# Substitutions in a minibinder against a NERD domain-containing protein

The target is a NERD domain-containing protein from Bacillaceae.

Target sequence: MEIKQRVESKELKVYRILNSRKVLSIKEAVHLANLEKGYEGELLFDERLRKVKNDWLVLNDLQLESNNNDFQIDSLIIAQKPAILFEIKNYEGDYYIDGDKWFYNNGTEILNPVSQLERSEMLLRRMLRDLSHNVPIETHLIFINPDFHLYNAPRNLPIIFPTQLNRFFDKLTKMQSTIYERHKTLARKLFSEHKTDFPLRKIPKYSYGELRKGVTCASCYSFMIESKKSFIVCKNCGSIEKVESAILRSVDELSLLFPEKKITTSGVFEWTKGIKTTETIQKILLKKFVKIGSTKASYYVKKS

Starting binder sequence: SEVEELEEYGREVMEMIRRNGPNPEAAIRILLRSLKRYLEELEESPGGKEEELRIVREIIEMLEELLEERKRRRR

In silico complex, binder last:
Amino acid sequence: MEIKQRVESKELKVYRILNSRKVLSIKEAVHLANLEKGYEGELLFDERLRKVKNDWLVLNDLQLESNNNDFQIDSLIIAQKPAILFEIKNYEGDYYIDGDKWFYNNGTEILNPVSQLERSEMLLRRMLRDLSHNVPIETHLIFINPDFHLYNAPRNLPIIFPTQLNRFFDKLTKMQSTIYERHKTLARKLFSEHKTDFPLRKIPKYSYGELRKGVTCASCYSFMIESKKSFIVCKNCGSIEKVESAILRSVDELSLLFPEKKITTSGVFEWTKGIKTTETIQKILLKKFVKIGSTKASYYVKKS
Amino acid sequence: SEVEELEEYGREVMEMIRRNGPNPEAAIRILLRSLKRYLEELEESPGGKEEELRIVREIIEMLEELLEERKRRRR
């Protein structure tokens, strides 16, 4: 049973919006490409794991802290006896190991993913011990991309190569596991410890003025939008979205990019480049937001 | 100036190509999407952006050629 499902990170969301509203720098584009590829690989793993029939609990994308050390877990299984910790990589192409270092085939050094997994295991072990759940931790480094190849890989590393994935999932299906209430309590505790607020993360610098204004297509992110009375039509891909949904989504984007900015009818009108009247925008905002202040100094806050 | 910034951007694209990193095709596709949107915006302008238009088109053509070259090398 999936206790915690994977969602897009704040970082991925920000980069996607910036990519639609400005020209990214080379470094920003490379970073977005890496974020997209990583998320794609994680979704592929999640899909494969959902097909495995067993009695256990799954938590995806946990951001945790142990003794002031932040760490992230791609996927965690709480089974009867072991906790099973996954690190998922969507690397494509040829890689090699030389000594204790990992390289892409052109000689570019990459961070050692086994070392990343070992750090996460150590921190998880401390956290579980502090929660009085002292159980074995199994670790697996998953290479999900079928185009991945690694030369000089030692046999003793906790690696599951793409050609081994079917056998690995079959092994998980055959694992004997019975979940008791203490496992459910642990899973809920870990979910409650998940951090969703990252105010000091690596978010690129951007200003309001540099960003293109307007409503984008939810599917292809094009600004080629034809506005009808109740819905918008993307002229690039033909996707249709209700006006209310498109305006609220645009407000969410504005709030994500500029969290200190107050939401006002005039501000949303400018942000959406006047696709609808301020009167229509106000009606939409009042459905999901509470108006605060006087008429001329009023702003909107999400209903809690 | 915007022209100078675009010329530097083109030089940085060339540097990225020379590095030949692990995921150059995905980054190139992301850049192409952004630049094509920017080109649409420039083409809707009243005028006076002829040099920017020329540079953006050149960068787009360079990136498209790179994607084609990488596809040929994979065959």
């Amino acid at each position: 049973m999936e206790i915690k499902q994977r969602v897009e990170s704040k970082e991925l969301k920000v980069y996607r919006i910036l990519n639609s509203r400005k020209v990214l720098s080379i470094k920003e584009a490379v970073h977005l490409a890496n974020l997209e590829k990583g998320y794609e690989g994680e979704l592929l793993f999640d899909e494969r794991l959902r097909k495995v029939k067993n009695d256990w609990l799954v938590l995806n994308d946990l951001q945790l802290e142990s003794n002031n050390n932040d760490f992230q877990i791609d996927s965690l299984i709480i089974a009867q006896k072991p906790a099973i910790l996954f690190e998922i990589k969507n690397y494509e192409g040829d890689y090699y190991i030389d000594g204790d270092k990992w390289f892409y085939n052109n000689g570019t050094e990459i961070l050692n993913p086994v070392s990343q997994l070992e750090r996460s295991e150590m921190l998880l072990r401390r956290m579980l011990r502090d929660l009085s759940h002292n159980v074995p931790i199994e670790t697996h480094l998953i290479f999900i991309n079928p185009d991945f190849h690694l030369y000089n890989a030692p046999r003793n590393l906790p690696i599951i190569f793409p050609t081994q994935l079917n056998r690995f999932f079959d092994k998980l299906t055959k694992m004997q596991s019975t979940i008791y209430e203490r496992h459910k309590t642990l899973a809920r505790k870990l979910f409650s410890e998940h951090k969703t607020d990252f105010p000091l993360r690596k978010i690129p610098k951007y200003s309001y003025g540099e960003l293109r204004k307007g409503v984008t297509c939810a599917s292809c992110y094009s600004f080629m939008i034809e506005s009808k009375k109740s819905f918008i039509v993307c002229k690039n891909c033909g996707s249709i979205e209700k006006v209310e949904s498109a305006i609220l989504r645009s407000v969410d984007e504005l709030s994500l990019l500029f969290p200190e900015k107050k939401i006002t009818t005039s501000g949303v009108f400018e942000w959406t480049k006047g696709i609808k009247t301020t009167e229509t925008i106000q009606k939409i905002l009042l459905k999901k937001f509470v108006k605060i202040g006087s008429t001329k100094a009023s702003y909107y806050v999400k209903k809690s | 100036s915007e022209v100078e910034e675009l010329e530097e951007y083109g030089r940085e694209v060339m540097e990225m190509i020379r590095r030949n990193g692990p995921n150059p095709e995905a980054a190139i596709r992301i850049l192409l999407r952004s630049l094509k949107r920017y080109l649409e915006e420039l083409e809707e302008s009243p005028g006076g952006k002829e040099e920017e238009l020329r540079i953006v088109r050149e960068i787009i053509e360079m990136l498209e050629e790179l994607l084609e070259e990488r596809k040929r090398r994979r065959r």

All structures and binding outcomes here are computed predictions, not measurements.

## Met16→Asn

Q: Met16, in the binder's first helix, rests against target Ile26. What does a shorter, polar asparagine do there?

A: Predicted binding is about the same, and the starting sequence remains the working design. Asn16 still meets Ile26, although binder Tyr9 and Val13 lose their packing against it, which suggests some leeway in how Ile26 is covered.

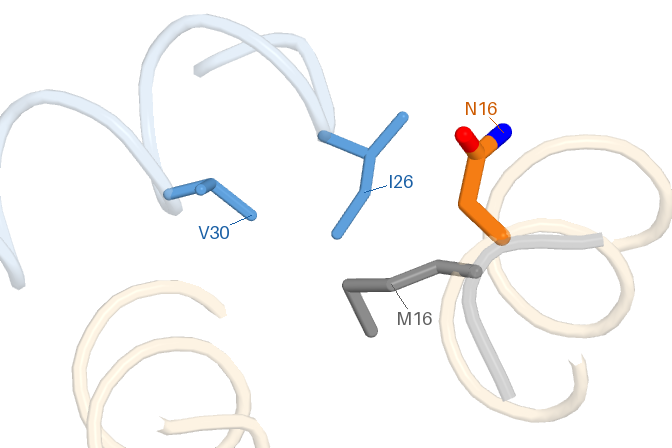
Met16→Asn, with the old side chain gray, the new one orange, and target Ile26 and Val30 blue. Here and below, any dashes link polar atoms that lie close in one sampled model; the text goes by what most predictions agree on, which may be fewer bonds.

## Tyr38→Phe

Q: Tyr38, in the binder's second helix, lies against target Val23. What happens without its hydroxyl?

A: The predicted loss is large. The model cannot place this mutant reliably. The hydroxyl seems to matter, but the Val23 contact does not explain why.

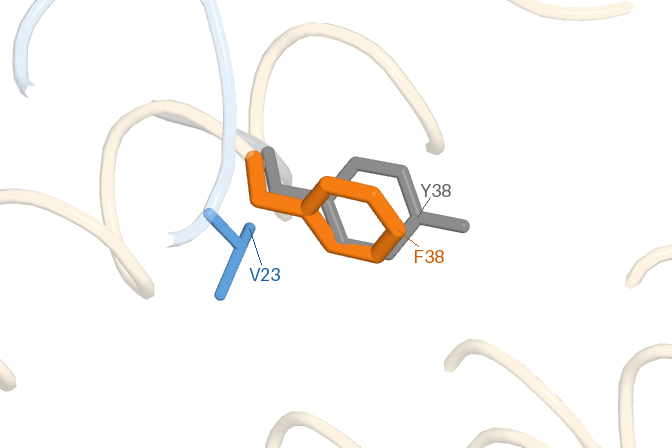
Tyr38→Phe, laid onto the earlier design's pose, beside target Val23.

## Leu31→Tyr

Q: Binder Leu31, in helix 2, packs against target Ile26 and Ala29. How does tyrosine compare?

A: It underperforms by a wide margin in silico. No dependable complex emerges, probably because a long, rigid ring with a polar tip fits poorly against this nonpolar patch.

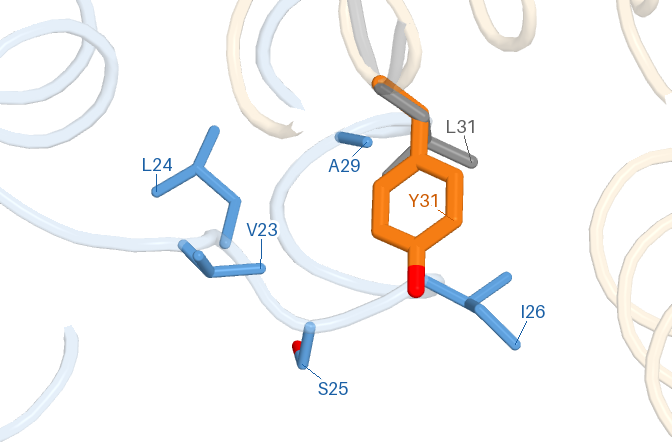
Leu31→Tyr near target Val23, Ile26 and Ala29.

## Glu40→Phe

Q: Binder Glu40, in helix 2, only grazes target Met224. What comes of placing an aromatic ring there?

A: The mutant is less likely to bind, by the model. Its placement is uncertain. Despite the nearby methionine, this position may prefer a flexible, polar side chain.

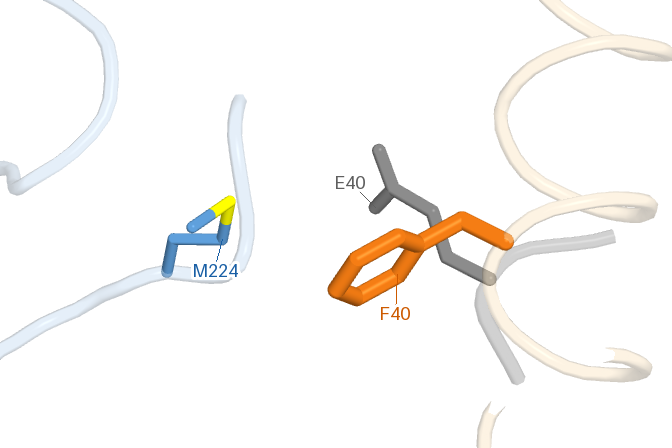
Glu40→Phe beside target Met224.

## Pro22→Asn/Ala27→Leu/Ser34→Lys

Q: Binder Pro22, in a loop, sits against target Tyr104. In helix 2, Ala27 meets target Val30, and Ser34 brushes target Asn19, Lys22, Val23 and Leu24. What if they become asparagine, leucine and lysine?

A: Together they bring a large predicted loss. The binding arrangement is unresolved, and no single substitution can be blamed. Losing proline may loosen the loop, while either larger helix residue could crowd the target.

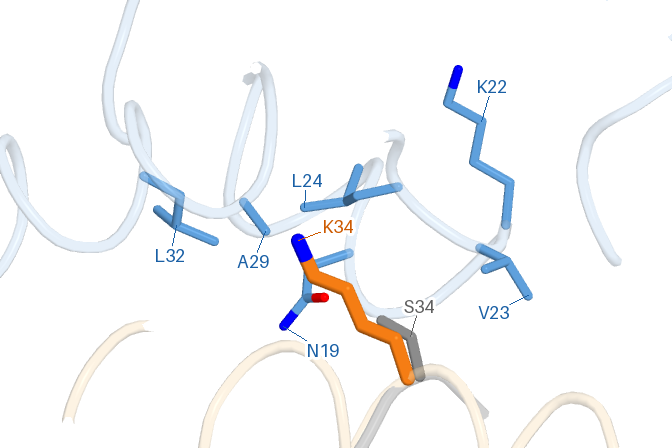
Ser34→Lys, laid onto the earlier design's pose, among target Asn19, Lys22, Val23, Leu24, Ala29 and Leu32.

## Ser34→Asp

Q: Binder Ser34 lies just within reach of target Asn19 and the Lys22–Leu24 loop. How does aspartate fare as the only substitution?

A: It falls far behind the working design in silico. The model finds no convincing fit. A charged carboxylate would plausibly be hard to bury beside the loop's backbone carbonyls, where space may also be tight.

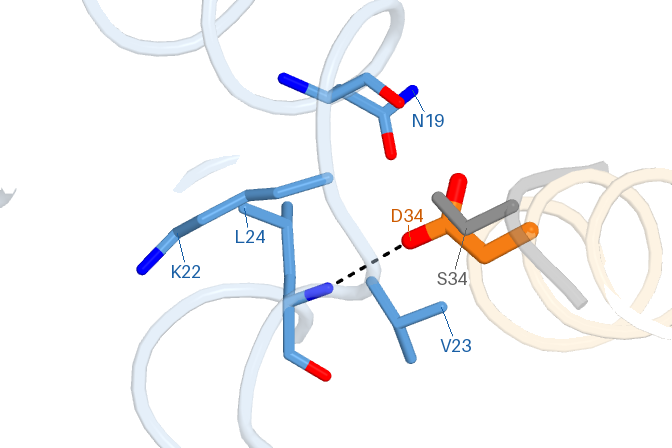
Ser34→Asp beside target Asn19, Lys22, Val23 and Leu24.

## Ala26→Ser

Q: Binder Ala26, in helix 2, makes faint contact with target Ala33. What does adding a hydroxyl do?

A: The result is a predicted loss. With no reliable complex to inspect, the cause is tentative: serine is less favorable in a helix than alanine and a poorer partner for a nonpolar neighbor.

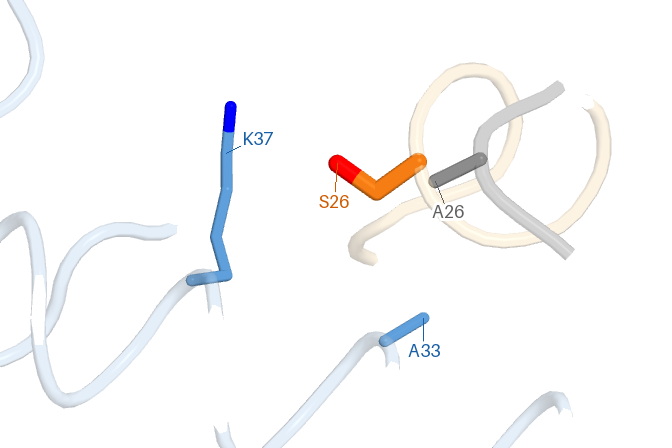
Ala26→Ser near target Ala33 and Lys37.

## Tyr9→Gly

Q: Binder Tyr9, in helix 1, lies across target Val23 and Ile26 and hydrogen-bonds to the backbone of Leu24. What follows from removing its side chain?

A: By the model, binding becomes less likely. The mutant has no well-defined position on the target. Glycine offers no side chain for packing and may also destabilize the helix.

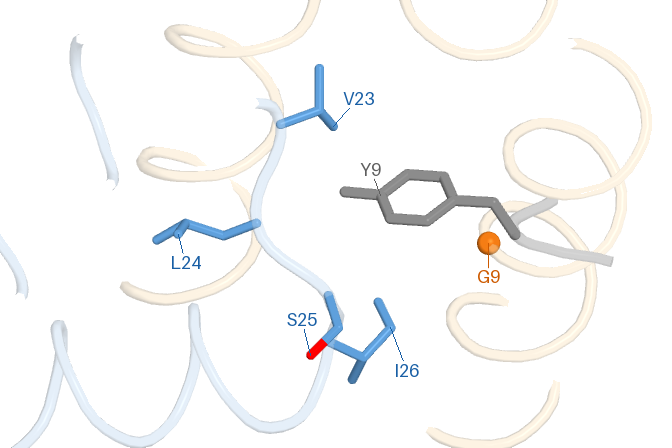
Tyr9→Gly beside target Val23, Leu24, Ser25 and Ile26.

## Glu40→Asp

Q: Binder Glu40 skims target Met224. What if it keeps its charge but becomes one carbon shorter?

A: This mutant underperforms in silico. Its docking is uncertain. Since phenylalanine also loses ground, glutamate may offer a useful combination of reach, polarity and helix preference.

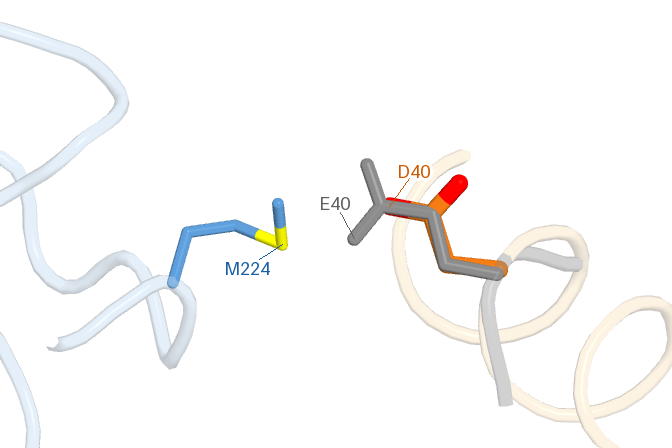
Glu40→Asp beside target Met224.

## Tyr9→Leu

Q: Binder Tyr9 contacts target Val23, Ile26 and the Leu24 backbone. How does leucine do in its place?

A: The model sees little difference, and the working design keeps tyrosine. Leu9 retains only the Ile26 packing, and binder Glu12 now leans on Ile26 too. Set beside glycine, this suggests that nonpolar bulk or helix stability matters more than the hydrogen bond.

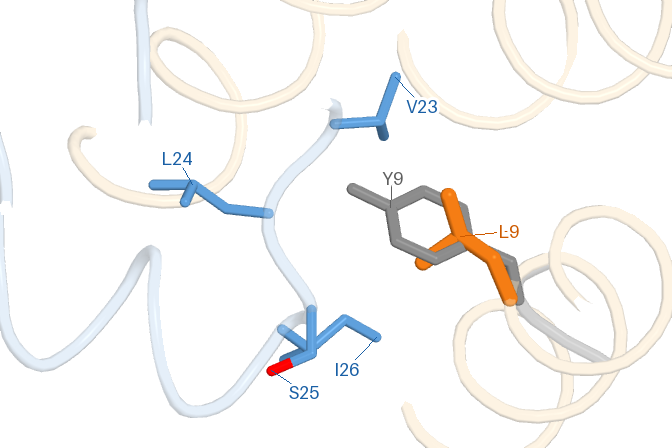
Tyr9→Leu beside target Val23, Leu24, Ser25 and Ile26.

## Glu12→Gln

Q: Binder Glu12, in helix 1, scarcely reaches target Ile26. What is the effect of replacing its carboxylate with a neutral amide?

A: It gives a predicted gain, and Gln12 enters the working design. Its own contact with Ile26 stays marginal. Elsewhere, binder Asn23 gains a hydrogen bond to target Asn34 and packing against Lys37, while binder Arg37 hydrogen-bonds to the backbone of target Tyr221. Removing a charge near nonpolar Ile26 may let the binder settle differently.

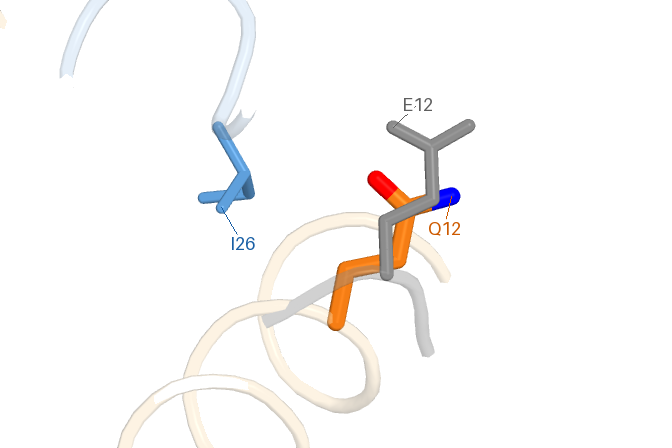
Glu12→Gln beside target Ile26.

## Ser34→Gln

Q: Binder Ser34 lightly touches target Asn19, Lys22, Val23 and Leu24. What about glutamine, which is longer but still neutral and polar?

A: The mutant is far less likely to bind, by the model. No trustworthy arrangement is found. Aspartate and the combination containing lysine also fare very poorly, so size is the likeliest shared problem.

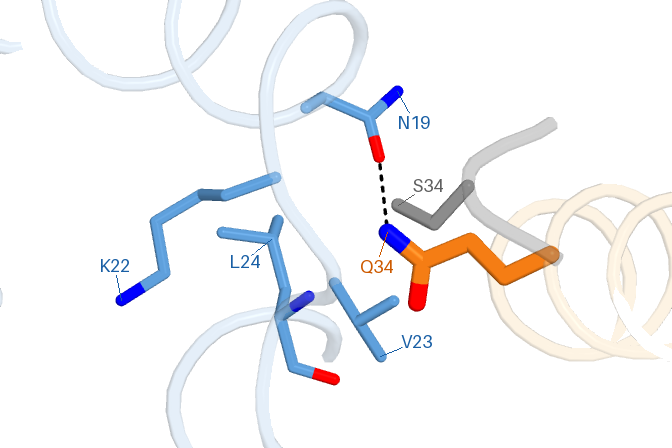
Ser34→Gln beside target Asn19, Lys22, Val23 and Leu24.

## Arg74→Lys

Q: Binder Arg74, in helix 3, forms a salt bridge with target Glu92. What happens when lysine carries the positive charge?

A: The mutant outperforms the working design in silico and replaces it. Lys74 hardly contacts Glu92, so the salt bridge appears dispensable. The contacts leave the gain unexplained.

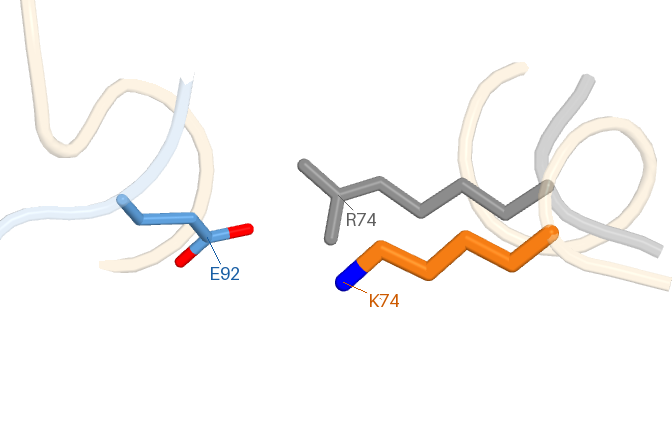
Arg74→Lys near target Glu92.

## Ala27→Thr

Q: In the working design, binder Ala27 makes only glancing contact with target Ala29, Val30 and Ala33. What does a small, branched threonine do?

A: A large predicted gain follows, and Thr27 is carried forward. It packs against Ala29 and Val30, probably filling a gap along that target helix. Farther along, binder Arg33 now meets target Asn19, and binder Arg37 and Glu40 meet target Ser222, suggesting that helix 2 seats more closely. Leucine appears here only in a combination, so the size limit is unknown.

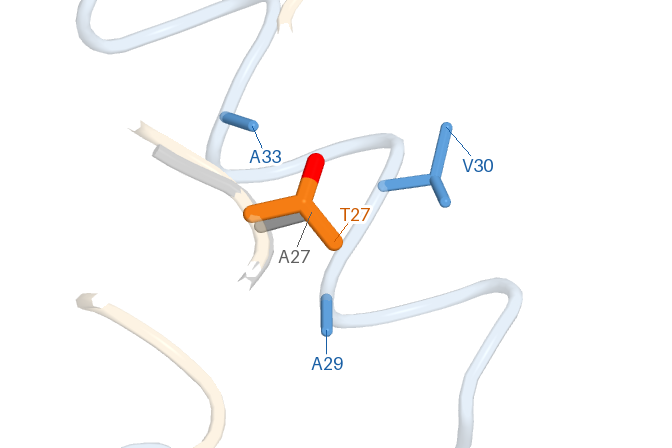
Ala27→Thr beside target Ala29, Val30 and Ala33.

## Ala26→Leu/Leu31→Ile/Glu41→Tyr

Q: Along binder helix 2, Ala26 now rests on target Ala33 and Lys37, Leu31 on target Ile26 and Ala29, and Glu41 on target Arg212. How do leucine, isoleucine and tyrosine fare together?

A: The mutant is more likely to bind, by the model, and becomes the working design. Leu26 and Tyr41 keep their predecessors' partners, while Ile31 keeps only Ala29. Binder Val13 gains packing against target Ile26, as does binder Ser34 against target Val23, but binder Asn23 loses its hydrogen bond to target Asn34. Leucine may cover more nonpolar surface, and tyrosine's ring may suit arginine's flat, charged group, but neither can be credited alone.

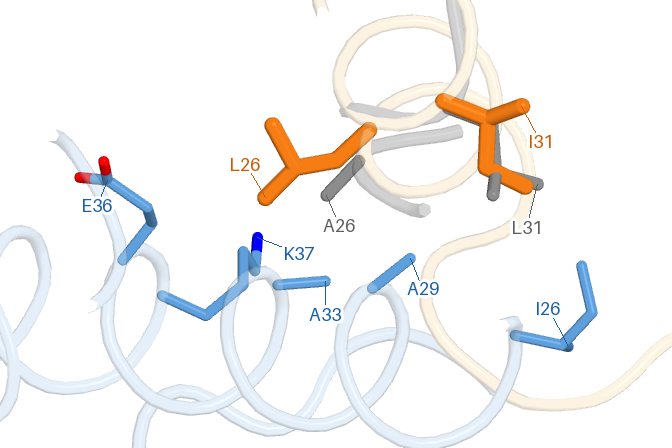
Ala26→Leu/Leu31→Ile near target Ile26, Ala29, Ala33, Glu36 and Lys37.

## Gly21→Leu

Q: Binder Gly21, in the loop between helices 1 and 2, brushes target Tyr104 and Asn106. What does a leucine side chain change?

A: Predicted binding stays roughly level, so glycine is retained. Leu21 only skirts target Val30, Tyr104, Asn106 and Thr108, apparently finding no pocket to fill.

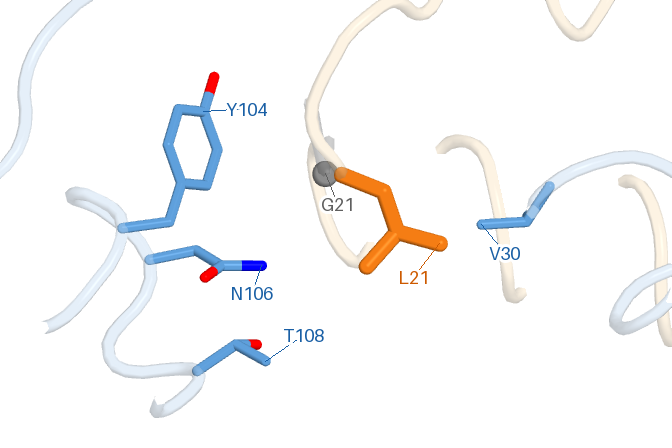
Gly21→Leu near target Val30, Tyr104, Asn106 and Thr108.

## The final design

The best design carries Glu12→Gln/Ala26→Leu/Ala27→Thr/Leu31→Ile/Glu41→Tyr/Arg74→Lys. It far outperforms the start in silico, and its interface is predicted with confidence.

Final binder sequence: SEVEELEEYGRQVMEMIRRNGPNPELTIRIILRSLKRYLEYLEESPGGKEEELRIVREIIEMLEELLEERKRRKR

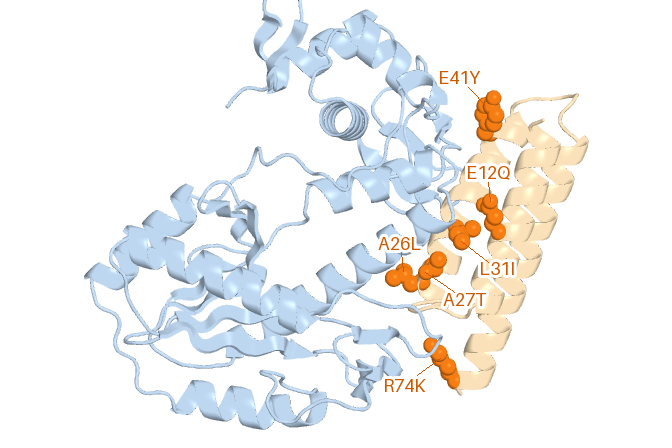
The whole final complex, with the target pale blue, the binder pale orange, and side chains that differ from the start as orange spheres.

## What this target wants from a binder

The predictions favor an interface carried mainly by binder helix 2. Against the target helix from Ala29 to Lys37, they favor compact or aliphatic side chains: Leu26, Thr27, Ile30 and Ile31, with the clearest evidence for Thr27. Binder position 34 is best kept small. In the final model, its serine hydrogen-bonds to target Asn19 and the backbones of Asn19, Lys22 and Leu24.

Farther along the helix, long polar and aromatic side chains meet the target's loops. Binder Arg33 and Arg37 reach target Tyr221, and binder Glu40 hydrogen-bonds to target Ser222 and the Phe223 backbone. Target Arg212 packs against binder Tyr41 and forms a salt bridge with binder Glu44, while binder Tyr38 covers target Val23.

Outside helix 2, binder Tyr9, Val13 and Met16 cover target Ile26, and binder Pro22 rests on target Tyr104. The predictions accept leucine at binder position 9 and asparagine at 16, and prefer glutamine to glutamate at 12 and lysine to arginine at 74. They argue against enlarging Ser34, removing Tyr38's hydroxyl, or placing tyrosine at 31, serine at 26, glycine at 9, or either aspartate or phenylalanine at 40.